Shaping an antibody Fv against a DUF4105 domain-containing protein

Our target was a DUF4105 domain-containing protein from Chloroflexota, possibly just one domain of it. Its site was a largely helical surface, rich in lysine and arginine, with nonpolar side chains among and beside the charges.

The target sequence: MMSDIDKADIIAGRLRQEPYRLLNNDCITKSVRLKRECRALGIPVKVVVCIGLARARWFGRWLTIPVIHGWGEVGGHRIETSRPLGSSGIWGIVPVDIRPVISIRF

The starting Fv: VH: EVKLEESGGGLVQPGGSMKLSCVASGFTYSYYGVNWVRQSPEKGLEWVAEIDIDDTLDVTYYAESVKGRFTISSDKSKRSVYLQMNNLRAEDTGIYFCSLDIGPSTYWGQGTLVTVSS VL: QAVVTQESALTTSPGETVTLTCRSSTGAIGEGHVVNWVQEKPDHLFTGLIGGTSNRVPGVPARFSGSLIGDKAALTITGAQTDDEAIYFCALLLPSGWVFGGGTKLTVL

Predicted starting complex, target first:
């Protein structure tokens, strides 16, 4: 018997495999799609959108950069819907860790 | 008992406009989805639009064939969902149903006929 | 354009078990997909049966069950009754929205 978190993560796994497209299939829109699909299974999801700080690697140096990021929450557990490192550091920047500063949930 | 009641269908000329209504009652959830689905002999069942309703933000979705022409909206105080249909075409002819999704449970109305003909 | 395919017609007898299937042109239907089943009776009377692949809508008889079989979704009627004669549609939630199959006409003789 699979938990709600396990079911949501299967859906999120599929979403993570989809190509990232700003405004059409980015981390926020993928998280909203997670919420939609989980609602149809009876699984409540909150979408969290934050302004946060990410550590990124740029030609062997660590940088802290501001980011806007979104994910889903099921029962208080964060479920990522977009691959933070899937593009392998386009422009030499590879963000690896996002710390939220200000967030909203919906 | 969950009940859905559609209204607003009728005869309209191509290029015209029409507004459908769906009133849903018999449930207490603040977290649900409403879909418009149409049925025609040529295309069978065709999903048209969805509105996902919760306490903070409603999200809308549209079939590609109706984007830019149709607008789904809600009045939560009346438990009503509307479909504003503009620039209607002959291929929009069909019986329009609202369906309510409460978690995995789906409920359907009786439908309202929309005929787009000169 | 995703296409959802169902058997066009099936015939069964009262008391028999019958399984209707639902296949997607986009690939296998699995645990991460959402599938709904709906019954249509005359005149255009739609009743939701199964949502979220396997969850019976309240009030739907226990002889109806939803599952995954191989790469398809399935609706099984265990012990079919004459009043189960109807058209059955599956719907799959895809990125483009809900996609309905063409429906299976079930005849119970």

All structures and binding outcomes here were computed predictions, never measurements. Numbering runs sequentially along each chain, not by an antibody scheme. Binder residues are marked VH or VL, and unmarked residues are the target's.

1. We began with phenylalanine in place of VH Tyr32, lysine in place of VH Asp52 and leucine in place of VL Val34. Predicted binding fell far below that of the starting design, our first running best. No reliable pose emerged. VH Asp52 had formed a salt bridge with Arg39, so a lysine there may have been repelled.

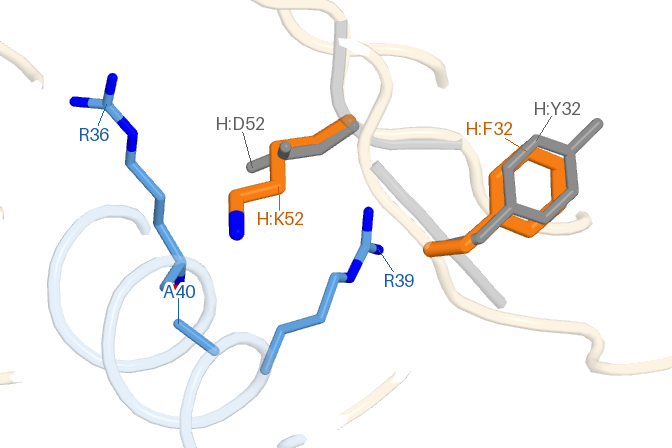
VH Asp52 to lysine and VH Tyr32 to phenylalanine near Arg36, Arg39 and Ala40, overlaid on the earlier pose, with old side chains gray, new ones orange and target residues blue. The close-ups each come from a single predicted structure, whose polar contacts are dashed; the discussion ignores those that don't recur across predictions.

2. With aspartate in place of VH Tyr31, valine in place of VH Thr56 and aspartate in place of VL Asn55, the modelled interface was plausibly more stable. VH Asp31 only grazed Lys35 and Arg39, where tyrosine had packed, but its charge may have suited them. VH Val56 kept the contact with Phe106, and VL Asp55 brushed Leu41. All three swaps were carried forward.

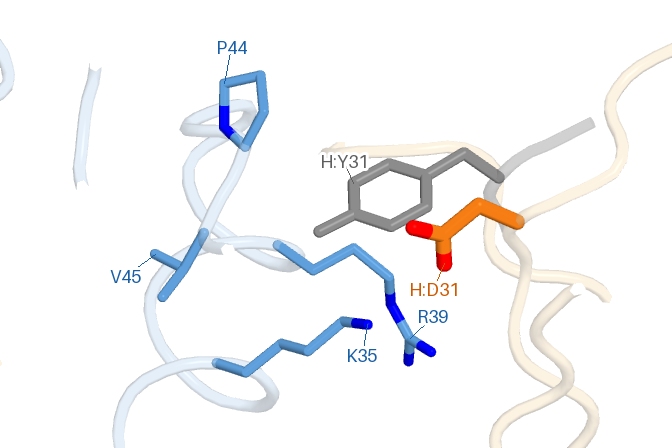
VH Tyr31 to aspartate, near Lys35 and Arg39.

3. Proline in place of VH Asp55, with isoleucine in place of VL Val34, was predicted to be neutral for binding. Neither residue at VH 55 held a steady contact, and isoleucine covered Glu37, Ala40 and Leu41 just as valine had. The running best stood.

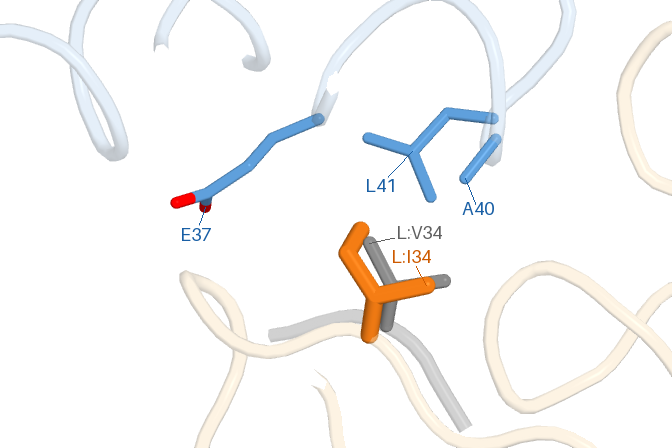
VL Val34 to isoleucine, near Glu37, Ala40 and Leu41.

4. With methionine in place of VH Asp31, aspartate in place of VH Tyr32 and methionine in place of VH Val56, computed binding paralleled the running best, which we kept. VH Met31 lost touch with the target, while VH Met56 still met Phe106. VH Asp32 packed against Arg39, replacing a backbone hydrogen bond, and VH Asp101 gained a salt bridge to it. These acids perhaps compensated for the one removed.

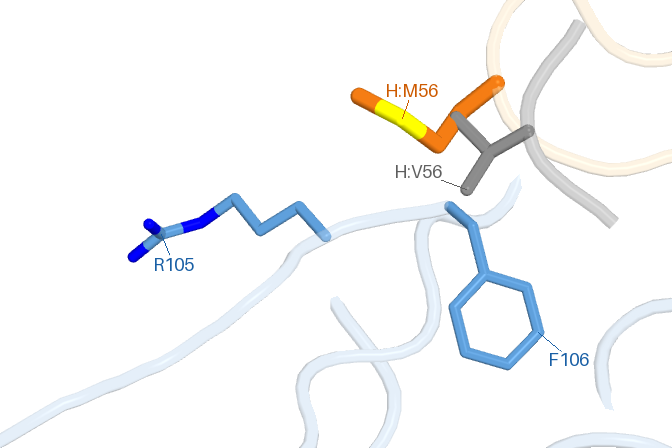
VH Val56 to methionine, near Arg105 and Phe106.

5. Serine in place of VH Asp52, methionine in place of VH Gly103 and valine in place of VL Asp55 left the predicted interface far less stable. The salt bridge to Arg39 became a hydrogen bond, and VL Val55 lost Leu41. VH Met103 pressed against Arg39 and Gly42, which glycine had only skimmed, suggesting crowding.

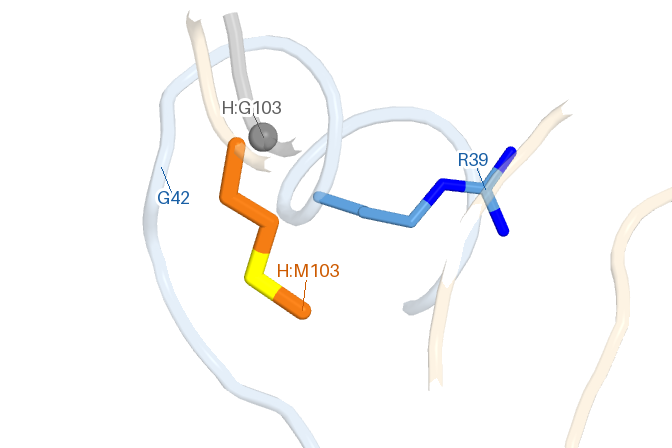
VH Gly103 to methionine, near Arg39 and Gly42.

6. Glutamine in place of VH Gly103 and methionine in place of VL Gly52 were predicted to be highly detrimental. VH Gln103 met Gly42, and VL Met52 reached Lys7, Ile10, Ile11 and Leu41. New salt bridges appeared too, but the backbone hydrogen bond from VL 52 to Ala40 vanished, as did VL Val34's hold on Ala40 and Leu41. The added bulk apparently displaced the binder.

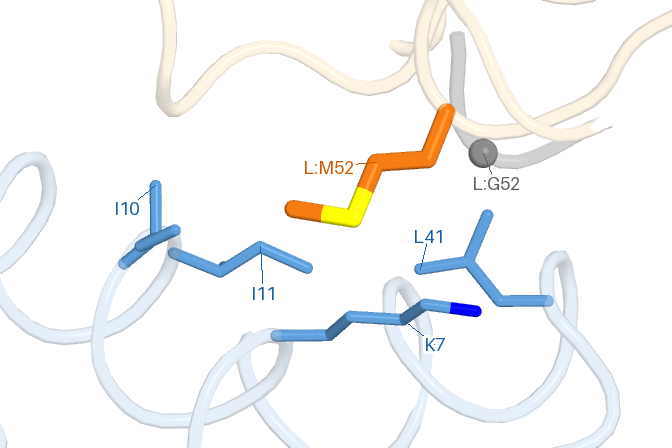
VL Gly52 to methionine near Lys7, Ile10, Ile11 and Leu41, with the old binder overlaid on the new pose.

7. The variant with arginine in place of VH Pro104 and threonine in place of VL Asp55 badly underperformed the running best in predicted binding. Both positions lost contact with Leu41. The swaps also added positive charge overall, which probably suited this basic site poorly.

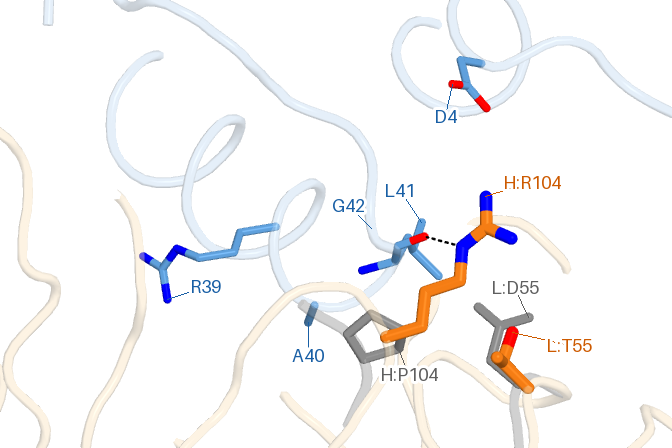
VH Pro104 to arginine and VL Asp55 to threonine, near Arg39, Leu41 and Gly42.

8. After isoleucine in place of VH Glu50, leucine in place of VH Ile53 and alanine in place of VH Asp101, the modelled interface was plausibly less stable. Contacts at the latter two positions were unchanged, so the likeliest cost was VH Glu50's salt bridge with Arg36, which isoleucine could not form.

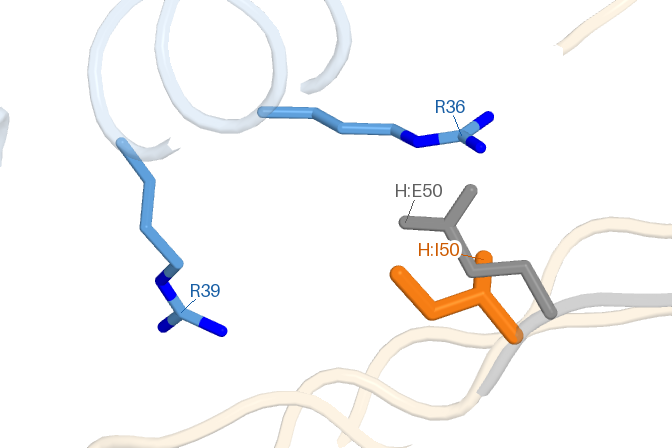
VH Glu50 to isoleucine, near Arg36 and Arg39.

9. Valine in place of VH Asp54, leucine in place of VH Gly103 and aspartate in place of VL Gly97 were predicted to harm binding severely. The complex had no dependable pose. The swaps removed the acid paired with Lys35 and enlarged two glycines near the target, again hinting at little room at VH 103.

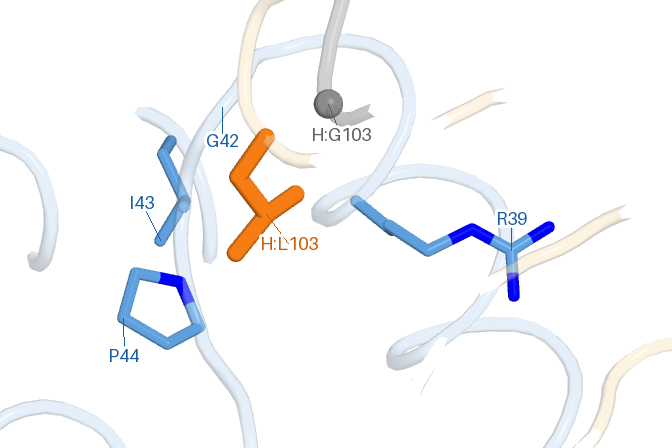
VH Gly103 to leucine, near Arg39, Gly42 and Pro44.

10. With methionine in place of VH Asp54 and valine in place of VL Gly32, predicted binding outperformed the running best. VH Met54 traded the Lys35 salt bridge for packing on Lys35 and Phe106. VL Val32 gave up a backbone hydrogen bond to Arg14 but settled against Lys7 and Ile10, while VL Glu31 gained a hydrogen bond to the Met2 backbone. The new nonpolar contact may have outweighed the losses, and we kept both swaps.

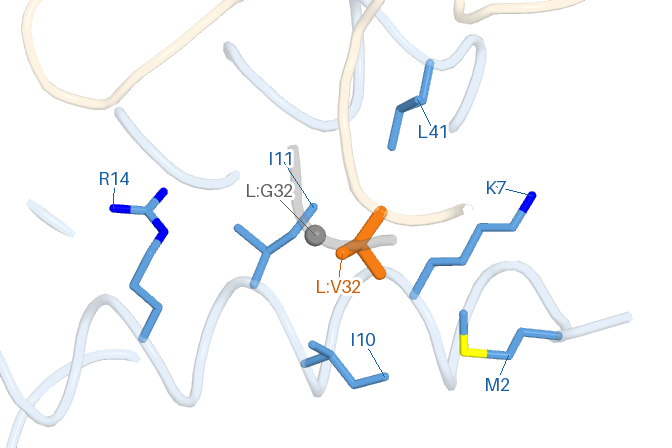
VL Gly32 to valine, near Met2, Lys7, Ile10 and Arg14.

11. Glycine in place of VH Asp52 and arginine in place of VH Leu57 gave a predicted interface that was plausibly less stable. Glycine surrendered both the Arg39 salt bridge and the packing on Arg36, and arginine lost leucine's contact with Phe106. Either loss could have been responsible.

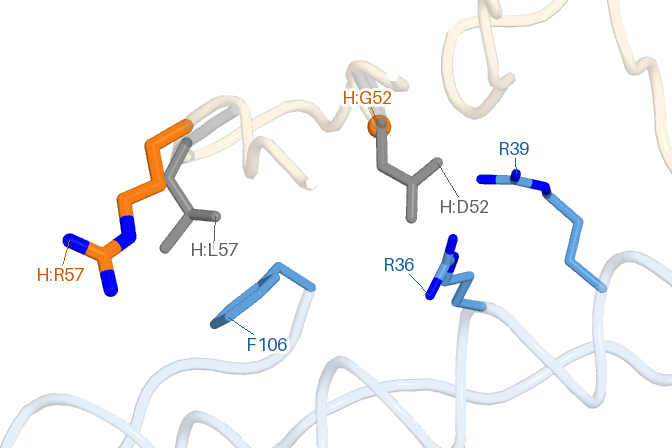
VH Asp52 to glycine and VH Leu57 to arginine, near Arg36, Arg39 and Phe106.

12. Tyrosine in place of VH Asp31, glycine in place of VH Asp101 and isoleucine in place of VL Val34 were predicted to be strongly detrimental. No convincing pose was found. That isoleucine had been tolerated earlier, so suspicion fell on the lost acids: VH Asp31 had by now paired with Lys35, and VH Asp101 had lain near Arg39.

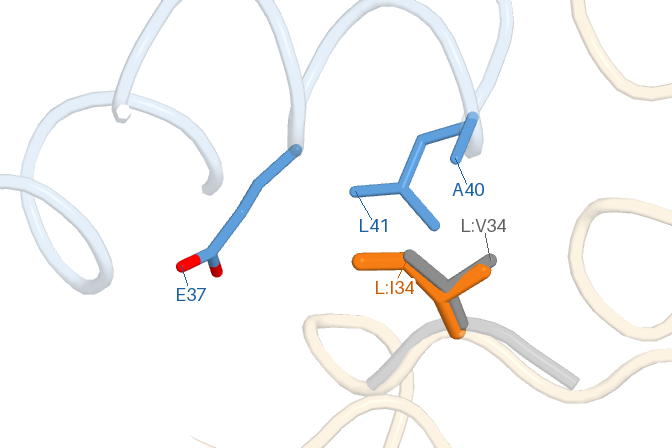
VL Val34 to isoleucine, near Glu37, Ala40 and Leu41.

13. With serine in place of VH Asp31, isoleucine in place of VH Asp52 and tryptophan in place of VH Leu57, computed binding trailed the running best by far. The pose was too uncertain to read, but the acids that had bridged to Lys35 and Arg39 were both gone, a plausible cause.

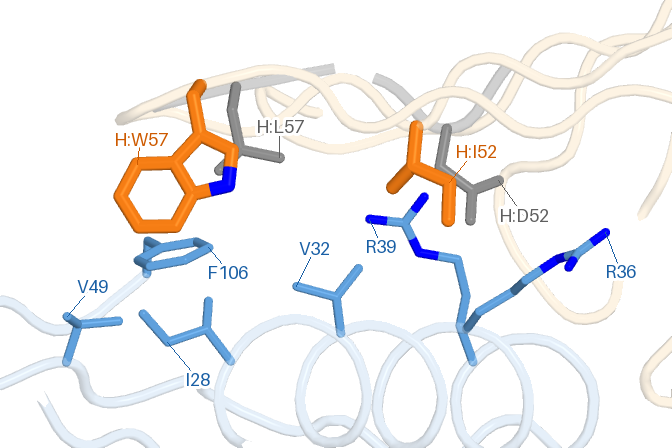
VH Asp52 to isoleucine and VH Leu57 to tryptophan, near Val32, Arg36, Arg39 and Phe106.

14. Leucine in place of VH Asp52, threonine in place of VH Val56 and serine in place of VL Gly51 made the predicted interface much less stable. Without a trustworthy pose, we could only suspect the missing Arg39 salt bridge, the more polar neighbour for Phe106, or crowding beside Ala40.

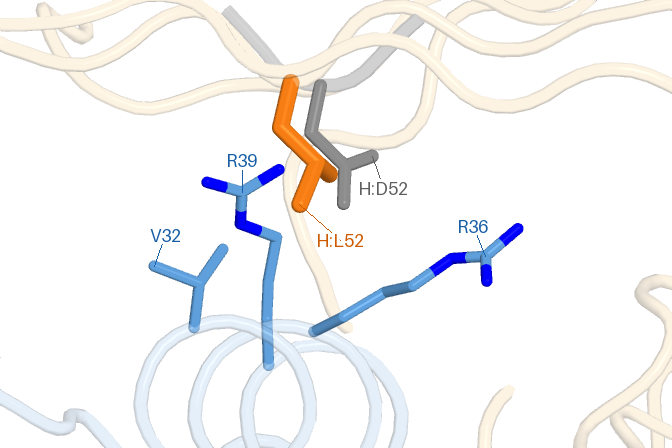
VH Asp52 to leucine, near Val32, Arg36 and Arg39.

15. Tyrosine in place of VH Asp52, aspartate in place of VH Met54 and serine in place of VL Asp55 were predicted to benefit binding. VH Tyr52 lay against Val32, Lys35 and Arg36, as a broad ring can along such side chains. VH Asp54 regained its salt bridge with Lys35, and VH Asp31 switched to Arg39, while VL Ser55 made no steady contact. Both charges thus kept partners, perhaps making VH Asp52 dispensable. This became the running best.

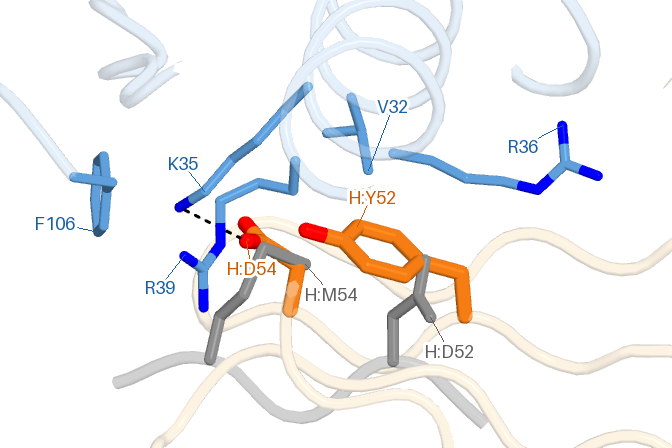
VH Asp52 to tyrosine and VH Met54 to aspartate, near Val32, Lys35, Arg36 and Arg39.

16. With phenylalanine in place of VH Asp31, glutamine in place of VH Tyr52 and alanine in place of VL Gly30, predicted binding greatly underperformed the running best. VH Phe31 kept the packing but lost the salt bridge, and VH Gln52 reached only Arg36. VL 30 stayed clear of the target. Other acids took up Arg39, so the lost packing around Val32 and Lys35 may have mattered more.

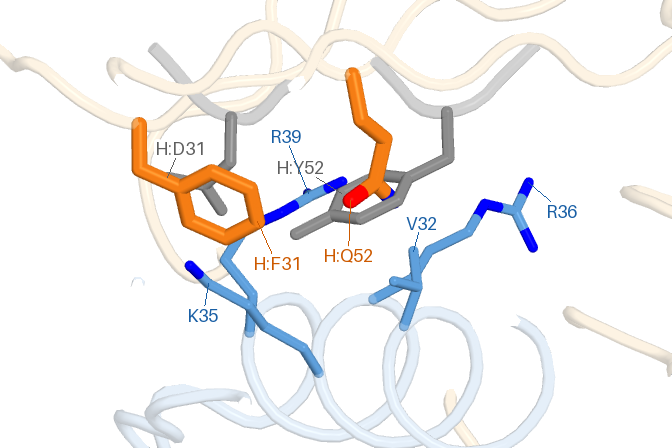
VH Tyr52 to glutamine and VH Asp31 to phenylalanine, near Val32, Lys35, Arg36 and Arg39.

17. After tyrosine in place of VH Asp31 and threonine in place of VH Val56, the modelled interface was far less stable. Tyrosine touched Arg39 without pairing with its charge, and lost Lys35. Threonine retained Phe106 but lost Val32 and Val47, as might be expected of a hydroxyl in a nonpolar patch.

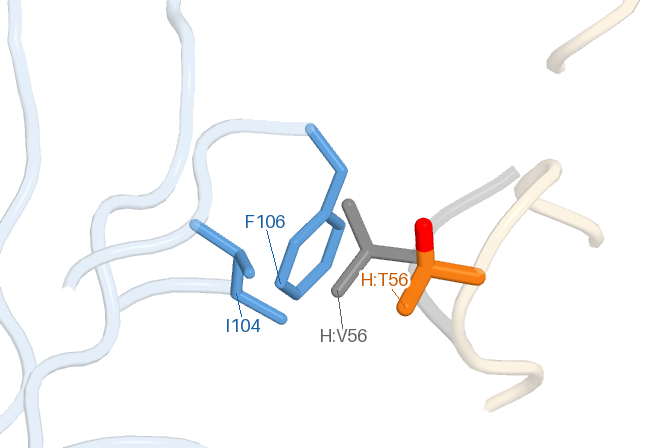
VH Val56 to threonine near Ile104 and Phe106, with the old binder overlaid on the new pose.

The overall best was variant 15, with a confidently modelled interface and far better predicted binding than the start. It differed by VH Asp31, Tyr52 and Val56, and VL Val32 and Ser55.

Its sequence: VH: EVKLEESGGGLVQPGGSMKLSCVASGFTYSDYGVNWVRQSPEKGLEWVAEIYIDDVLDVTYYAESVKGRFTISSDKSKRSVYLQMNNLRAEDTGIYFCSLDIGPSTYWGQGTLVTVSS VL: QAVVTQESALTTSPGETVTLTCRSSTGAIGEVHVVNWVQEKPDHLFTGLIGGTSSRVPGVPARFSGSLIGDKAALTITGAQTDDEAIYFCALLLPSGWVFGGGTKLTVL

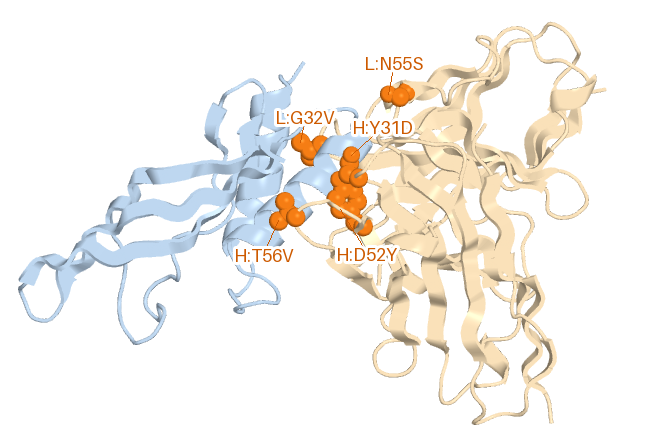
The final complex, with the target pale blue, the binder pale orange and side chains changed from the start as orange spheres.

So what did this target want? Because swaps always came in groups, the lessons were inferences. The predictions favored acids facing its basic helix: VH Asp31 for Arg39, VH Glu50 for Arg36 and VH Asp54 for Lys35. Among these they favored tyrosine at VH 52, with VH Tyr61 hydrogen bonding to Arg33 and Arg36.

Around the charges, they favored nonpolar side chains: VH Val56 against Val32, Val47 and Phe106, VH Leu57 and VH Val59 beside Val32, VL Val32 against Met2, Lys7 and Ile10, and VL Val34 against Ala40 and Leu41. They disfavored added positive charge, removing acids without compensation, and bulk at VH Gly103 or VL Gly52, where the backbone came close to the target.